Engineer: The target is a CesD/SycD/LcrH family type III secretion chaperone from Pandoraea: MIPSAAVDVARQQKGIEMRPEAPHSDPEDRAAFLHACARYDAGDHESAVTHLTALLRKRPLHLGALKLLGYALYEREAYALAASPLITAAMLDSEDPEPAYVAACCLIKTQDVELARSVLQAVAEISRRIPLHAEFGLRARQLLATL

The starting design is a 68-residue minibinder: MMSVEEFLEELEEDLGEDEREALKEAFESAKENGWPEDIIKYALKSFKELFFEEDGDEEFLKKYREEQ

Predicted complex (target, then binder):
């Protein structure tokens, strides 16, 4: 499983910030987030983790930072640490099942099987409602079958 | 078994207003999106520990570096 690239997460985040109802975002926070994205896509996951953790201390509900932190930790096989930011991102974003799916992979790796099953059932249900995400629904159901 | 609402009230007792609003926003979003209660409780507790407890981010980074 390879999570989305940071450029894709950044595109999603920019779309959120450009919505008419979106709160004004701090340009300093946007710059910090894009810097972390650049570190992530360059393969410097440790730098990305450090910068994203600092950003989240200031902006704990920053959706792109939650996703990217979780993905960076997943890439570093820090599964126990990745699950929390990923599930938080999943709870905040009704349109993207990827964070929850990656979180479930993490929970399986840490042998939290009952929690992973609950998360995968939620992914499958969300993906059923949104045809664009049918692939994650299939992945979730296939992974559930192995538990 | 404690309801998610009761659980949230306990989690936010030692938090400031901005932190309480953040937890409530996450909770309301999760309920709206149909997440199971056991997942909501896990997420809220973990999120508070990581970002709202003193030195939570420093302890997080310490564990990360030790795992590498």
């Amino acid at each position: 499983m390879i999570p989305s690239a940071a450029v894709d997460v950044a595109r999603q985040q920019k779309g959120i910030e450009m919505r008419p109802e979106a709160p004004h975002s701090d340009p300093e926070d946007r710059a910090a987030f894009l810097h972390a994205c650049a570190r992530y896509d360059a393969g410097d996951h440790e730098s990305a983790v450090t910068h994203l953790t600092a950003l989240l201390r200031k902006r704990p509900l920053h959706l792109g930072a939650l996703k990217l932190l979780g993905y960076a930790l997943y890439e570093r096989e820090a599964y126990a640490l990745a699950a929390s930011p990923l599930i938080t991102a999943a709870m905040l974003d009704s349109e993207d099942p990827e964070p929850a799916y990656v979180a479930a992979c993490c929970l399986i790796k840490t042998q939290d099987v009952e929690l992973a099953r609950s998360v995968l059932q939620a992914v499958a249900e969300i993906s059923r409602r949104i045809p664009l995400h049918a692939e994650f629904g299939l992945r979730a159901r296939q992974l559930l079958a192995t538990l | 078994m404690m309801s998610v609402e009761e659980f949230l009230e306990e989690l936010e007792e030692d938090l400031g207003e901005d932190e309480r609003e953040a937890l409530k926003e996450a909770f309301e979003s999760a309920k709206e999106n149909g997440w199971p209660e056991d997942i909501i409780k896990y997420a809220l507790k973990s999120f508070k520990e990581l970002f709202f407890e003193e030195d939570g981010d420093e302890e997080f980074l310490k564990k990360y570096r030790e795992e590498q």

How does it sit?

Analyst: Every structure and binding change here is a computational prediction, not a measurement. The binder's second and third helices, with the loop between them, cover a largely hydrophobic surface that includes target Leu61, Met91 and Leu115. Its fourth helix lies along target Leu73, Arg76 and Leu81.

Engineer: The first round swaps binder Glu54 to Arg, Phe60 to Tyr and Glu67 to Leu. Glu54 has no steady contact, Phe60 meets target Leu69, Leu73 and Leu81, and Glu67 also touches Leu81.

Analyst: The predicted effect is negative. Leu67 reaches target Ala78 and Leu81, but Arg54 and Tyr60 hold nothing steadily. A hydroxyl may suit that leucine patch poorly, though the swaps aren't separated.

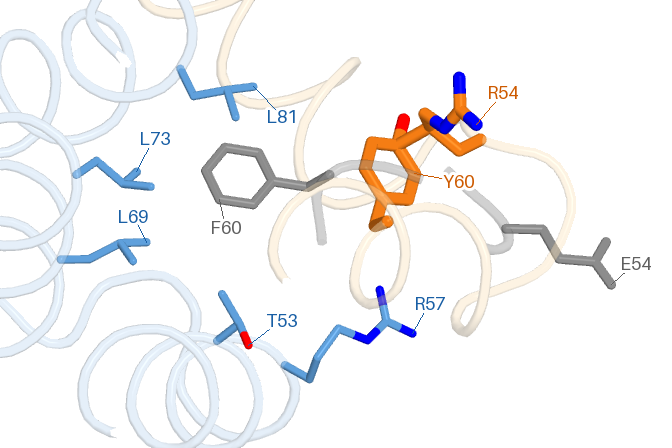
Phe60 to Tyr and Glu54 to Arg near target Arg57, Leu69 and Leu73, with old side chains gray, new ones orange and target residues blue. Only one of the repeated predictions is pictured each time, with dashes for its possible hydrogen bonds; the discussion ignores those that don't recur across predictions.

Engineer: What about Ser29 to Tyr with Phe51 to Gln? Ser29 hydrogen-bonds to target Met91's backbone and touches Leu92; Phe51 rests on target Leu56.

Analyst: Negative, by prediction. Tyr29 leans on Met91 without that bond, and binder Asn33 loses its own. Gln51 bonds to Leu56's backbone, apparently too little compensation.

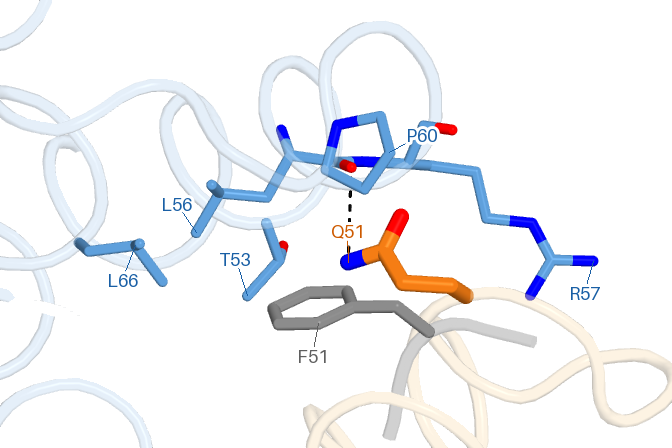
Phe51 to Gln near target Leu56 and Pro60.

Engineer: And Ala26 to Ser? The alanine just grazes target Leu92.

Analyst: The predicted effect is neutral. Serine settles against Leu92, but two binder contacts with target Leu61 disappear, perhaps cancelling the gain.

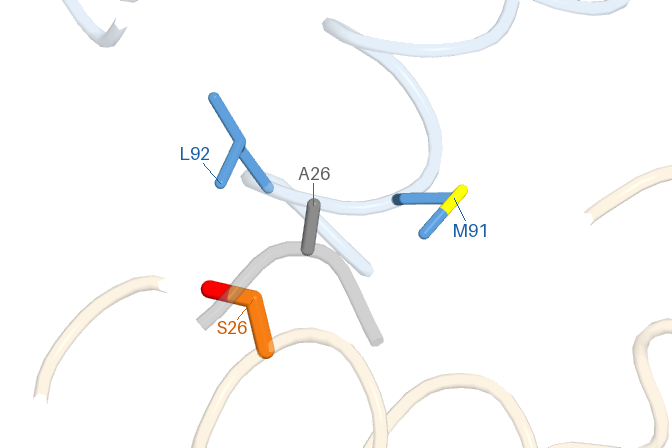
Ala26 to Ser beside target Met91 and Leu92.

Engineer: Ser46 to Leu, where the serine brushes target Ser84?

Analyst: Essentially no predicted change. Leucine makes fuller contact, but a small polar partner probably offers it little.

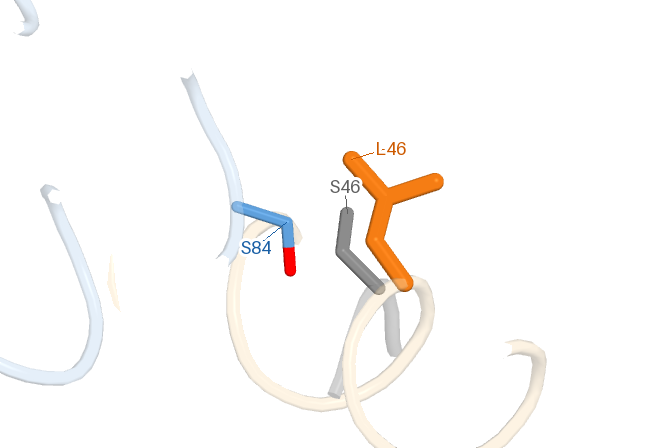
Ser46 to Leu beside target Ser84.

Engineer: Next come Asp38 to Glu and Arg65 to Lys. Asp38 hydrogen-bonds to target Ser118, while Arg65 skims target Glu46 and Thr50.

Analyst: Predicted binding stays level. Glu38 keeps the bond, and Lys65 gives up contacts that were probably marginal.

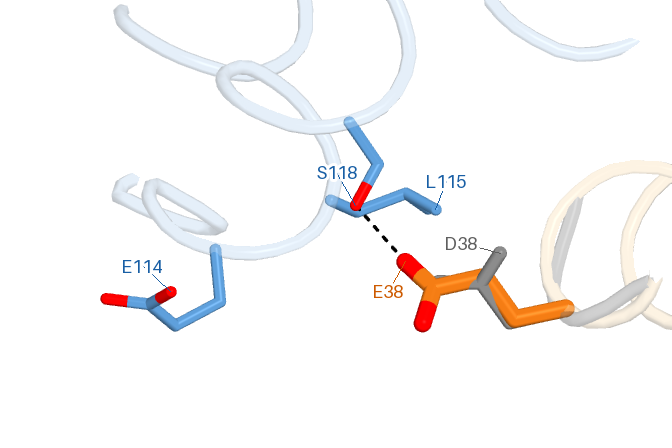
Asp38 to Glu near target Leu115 and Ser118.

Engineer: How about Ile39 to Leu? Isoleucine sits against target Leu115, Ser118 and Val119.

Analyst: The prediction is again neutral. Leucine retains only Val119, so the site seems to tolerate some repacking.

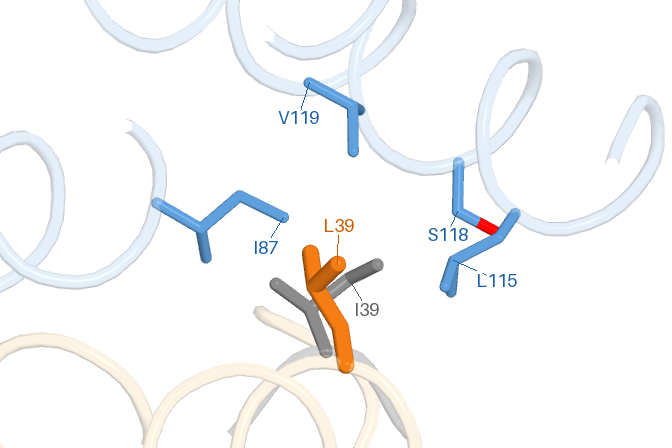
Ile39 to Leu near target Leu115, Ser118 and Val119.

Engineer: Now Asp38 to Arg, Ile39 to Ala and Tyr64 to Arg. The first two share target Ser118; Tyr64 nestles among target Glu46, Val49, Leu73, Arg76 and Ala78.

Analyst: The predicted effect is negative, and the binder shifts. Arg38 forms a salt bridge with target Asp112, but Ala39 hardly reaches the surface and Arg64 has no stable partner. The lost packing plausibly outweighs the bridge.

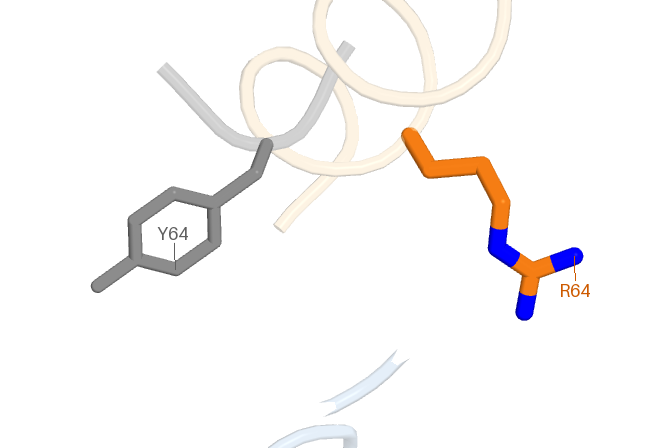
Tyr64 to Arg, with the old binder overlaid on the new pose and no target residue close enough to draw.

Engineer: What does Ala26 to Val do to that faint contact with target Leu92?

Analyst: Its predicted effect is positive, making this the current lead. Valine rests on target Thr88, and binder Ile39, Ser46 and Phe51 gain contacts. A branched hydrophobic group probably fills space that alanine and serine leave open.

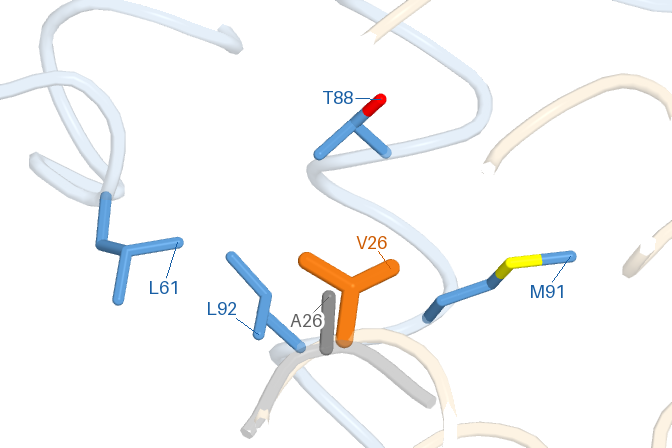
Ala26 to Val near target Thr88, Met91 and Leu92.

Engineer: On that lead, take Glu25 to Asp, Phe51 to Asn and Gln68 to Arg. Glu25 touches target Leu61, Phe51 covers target Leu56, Pro60 and Leu66, and Gln68 hydrogen-bonds to target Arg76.

Analyst: Strongly negative in the prediction. Asp25 loses its contact, Asn51 keeps only Pro60, and Arg68 brings positive charge beside Arg76. Both repulsion and lost packing could contribute.

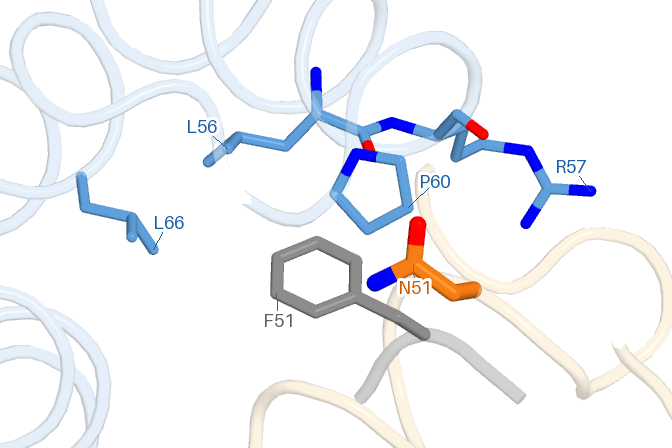
Phe51 to Asn near target Leu56, Pro60 and Leu66.

Engineer: And Phe47 to Ser, Tyr64 to Gly and Glu67 to Lys? Phe47 spans target Pro60, Leu61 and Thr88, Tyr64 fills its pocket, and Glu67 grazes target Ala78 and Leu81.

Analyst: Together they have a large negative predicted effect. Ser47 hydrogen-bonds to Thr88, while Gly64 and Lys67 make no lasting contact. One bond probably cannot replace two packed rings.

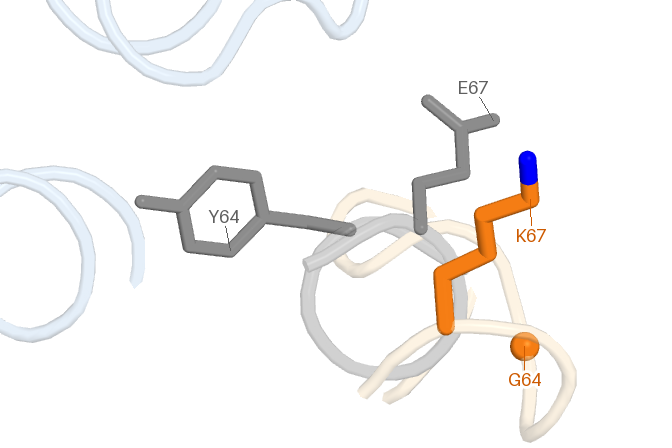
Tyr64 to Gly and Glu67 to Lys, with no target residue near enough to show.

Engineer: Then Ile39 to Val with Asp57 to Gln? Ile39 now touches target Met91, Leu115, Ser118 and Val119; binder Asp57 forms a salt bridge with target Arg57.

Analyst: The pair is predicted to be positive, and both join the current lead. Val39 keeps those partners and adds target Ile87. Gln57 trades the bridge for packing and a backbone hydrogen bond at target Thr53. Either swap might improve the fit.

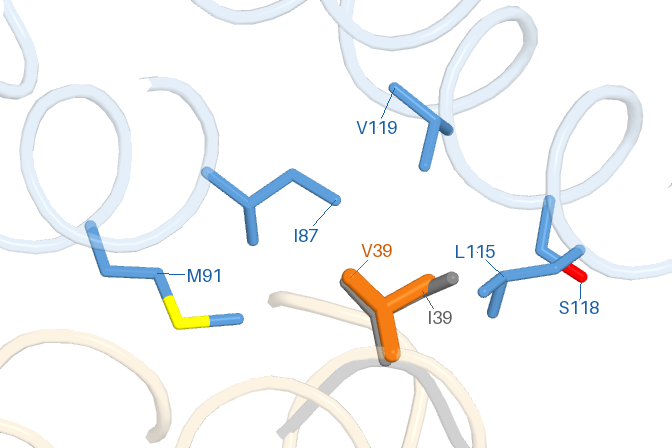
Ile39 to Val among target Ile87, Met91, Leu115 and Val119.

Engineer: This round has Phe7 to Tyr, Phe52 to Leu and Lys63 to Glu. Phe7 has no steady target partner, Phe52 touches target Pro60, and Lys63 touches target Leu81.

Analyst: The computed effect is positive, so all three carry forward. Their own partners are unchanged and don't explain it. Binder Phe51 gains target Leu69 and Pro85 while leaving Pro60, so the benefit may be indirect.

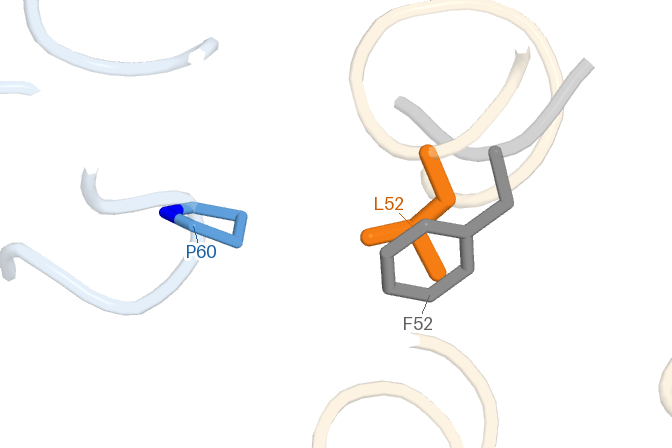
Phe52 to Leu beside target Pro60.

Engineer: What of Ala30 to Gly, Phe47 to Val and Tyr64 to Arg? Ala30 meets target Met91, Phe47 has its same partners, and Tyr64 now also hydrogen-bonds to target Glu46 and Arg76.

Analyst: The predicted effect is sharply negative. Gly30 scarcely reaches Met91, Val47 loses target Pro60, and Arg64 sits near the like-charged Arg76. Thinner packing and repulsion are plausible causes.

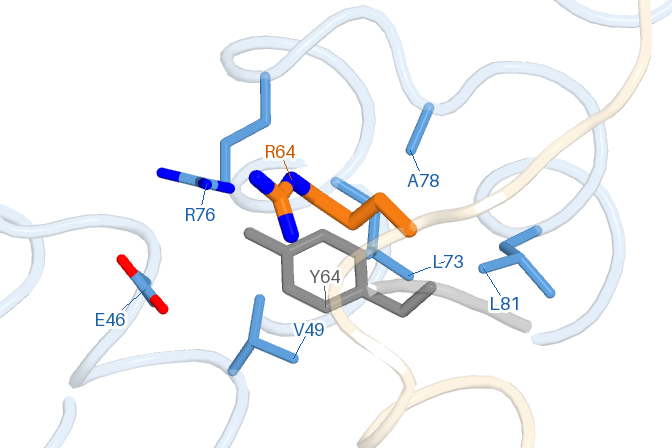
Tyr64 to Arg near target Glu46, Leu73 and Arg76.

Engineer: Consider Ala22 to Tyr, Asp38 to Asn and Leu52 to Phe. The old residues contact target Leu61, Ser118 and Pro60, respectively.

Analyst: That comes out negative in the model. Tyr22 adds Pro60 and Asn38 keeps its bond, but Phe52 only skims Pro60. Binder Phe51 loses its recent gains, which may matter.

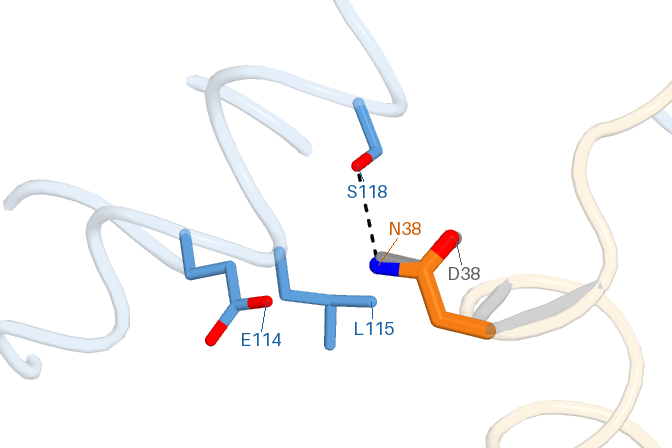
Asp38 to Asn near target Glu114, Leu115 and Ser118.

Engineer: Suppose Asp38 to Asn accompanies Tyr64 to Arg, at the bond to target Ser118 and the pocket by target Arg76?

Analyst: A strongly negative effect is predicted. Asn38 still bonds, while Arg64 has no steady contact, which casts suspicion on losing the tyrosine.

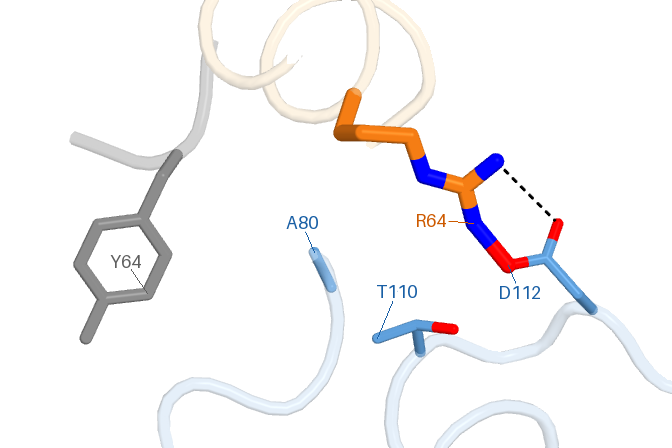
Tyr64 to Arg, overlaid on the new pose, with target Ala80, Thr110 and Asp112.

Engineer: And Asp38 to Asn with Asp55 to Gly? Asp38 has its usual bond, and Asp55, in a loop, brushes target Arg57.

Analyst: Predicted binding hardly moves. The bond survives, and the faint contact lost with Gly55 seems dispensable.

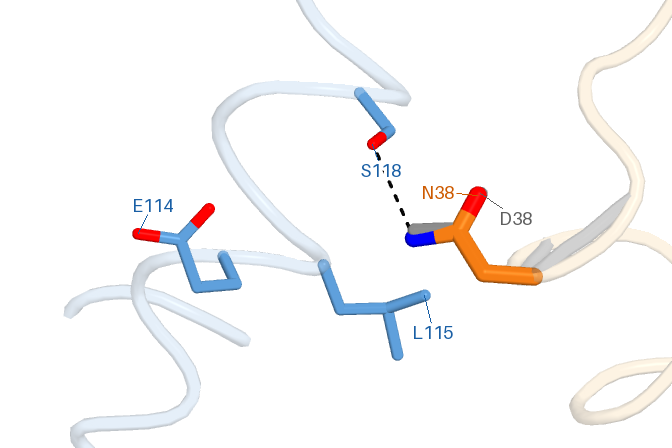
Asp38 to Asn beside target Leu115 and Ser118.

Engineer: How do Val26 to Ala, Ala30 to Tyr and Leu50 to Ile fare? Val26 rests on target Thr88, Ala30 on target Met91, and Leu50 grazes target Ser84.

Analyst: Their predicted effect is heavily negative. Ala26 touches target Leu92 instead, Tyr30 loses Met91, and Ile50 stays peripheral. This undoes a favorable swap, and tyrosine may be too bulky at position 30.

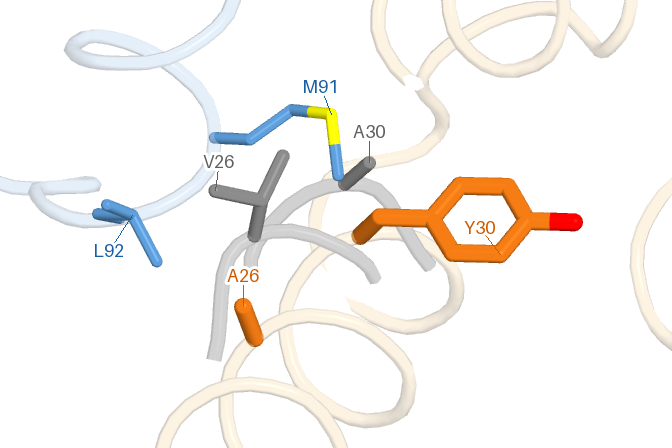
Val26 to Ala and Ala30 to Tyr near target Met91 and Leu92.

Engineer: What about Asp38 to Asn alone, at its bond to target Ser118?

Analyst: Neutral, as modelled. The bond persists, so the charge appears unnecessary. That points to Tyr64 to Arg as the damaging half of their earlier pairing.

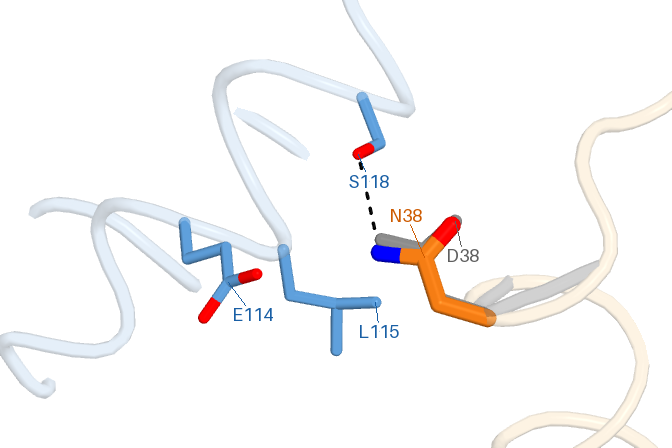
Asp38 to Asn with target Glu114 and Ser118.

Engineer: Which design is best overall?

Analyst: The one carrying Phe7 to Tyr, Ala26 to Val, Ile39 to Val, Phe52 to Leu, Asp57 to Gln and Lys63 to Glu. Its predicted binding is far better than the start's, with a confidently modelled interface.

Its sequence is: MMSVEEYLEELEEDLGEDEREALKEVFESAKENGWPEDVIKYALKSFKELFLEEDGQEEFLKEYREEQ

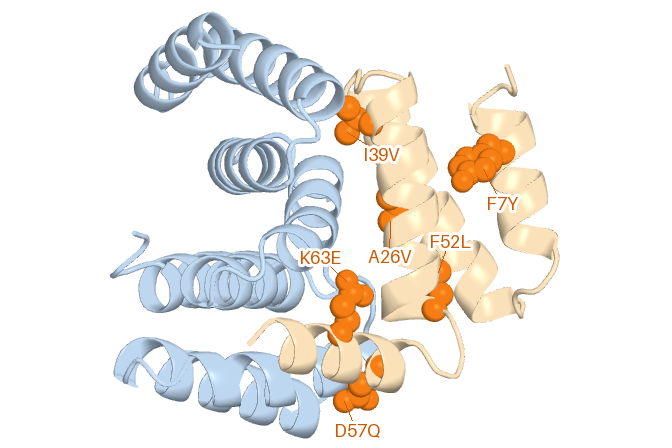
The final complex, with the target pale blue, the binder pale orange and changed side chains as orange spheres.

Engineer: So what does this target want from a binder?

Analyst: The predictions favor aromatic rings on its hydrophobic patches. The clearest case is binder Tyr64, which packs while hydrogen-bonding to target Glu46 and Arg76. Binder Phe47, Phe51 and Phe60 also look valuable, though they change only alongside other swaps. Binder Trp35 packs broadly around target Met91 and Val119 but is never varied.

Between the rings, they favor compact nonpolar binder residues: valine at 26 and, less certainly, valine at 39, alanine at 30 and leucine at 52. Position 38 accepts Asp, Glu or Asn as a partner for target Ser118, and glutamine appears to suit 57. They disfavor trading the anchoring rings for small or polar side chains, and placing positive charge beside target Arg76.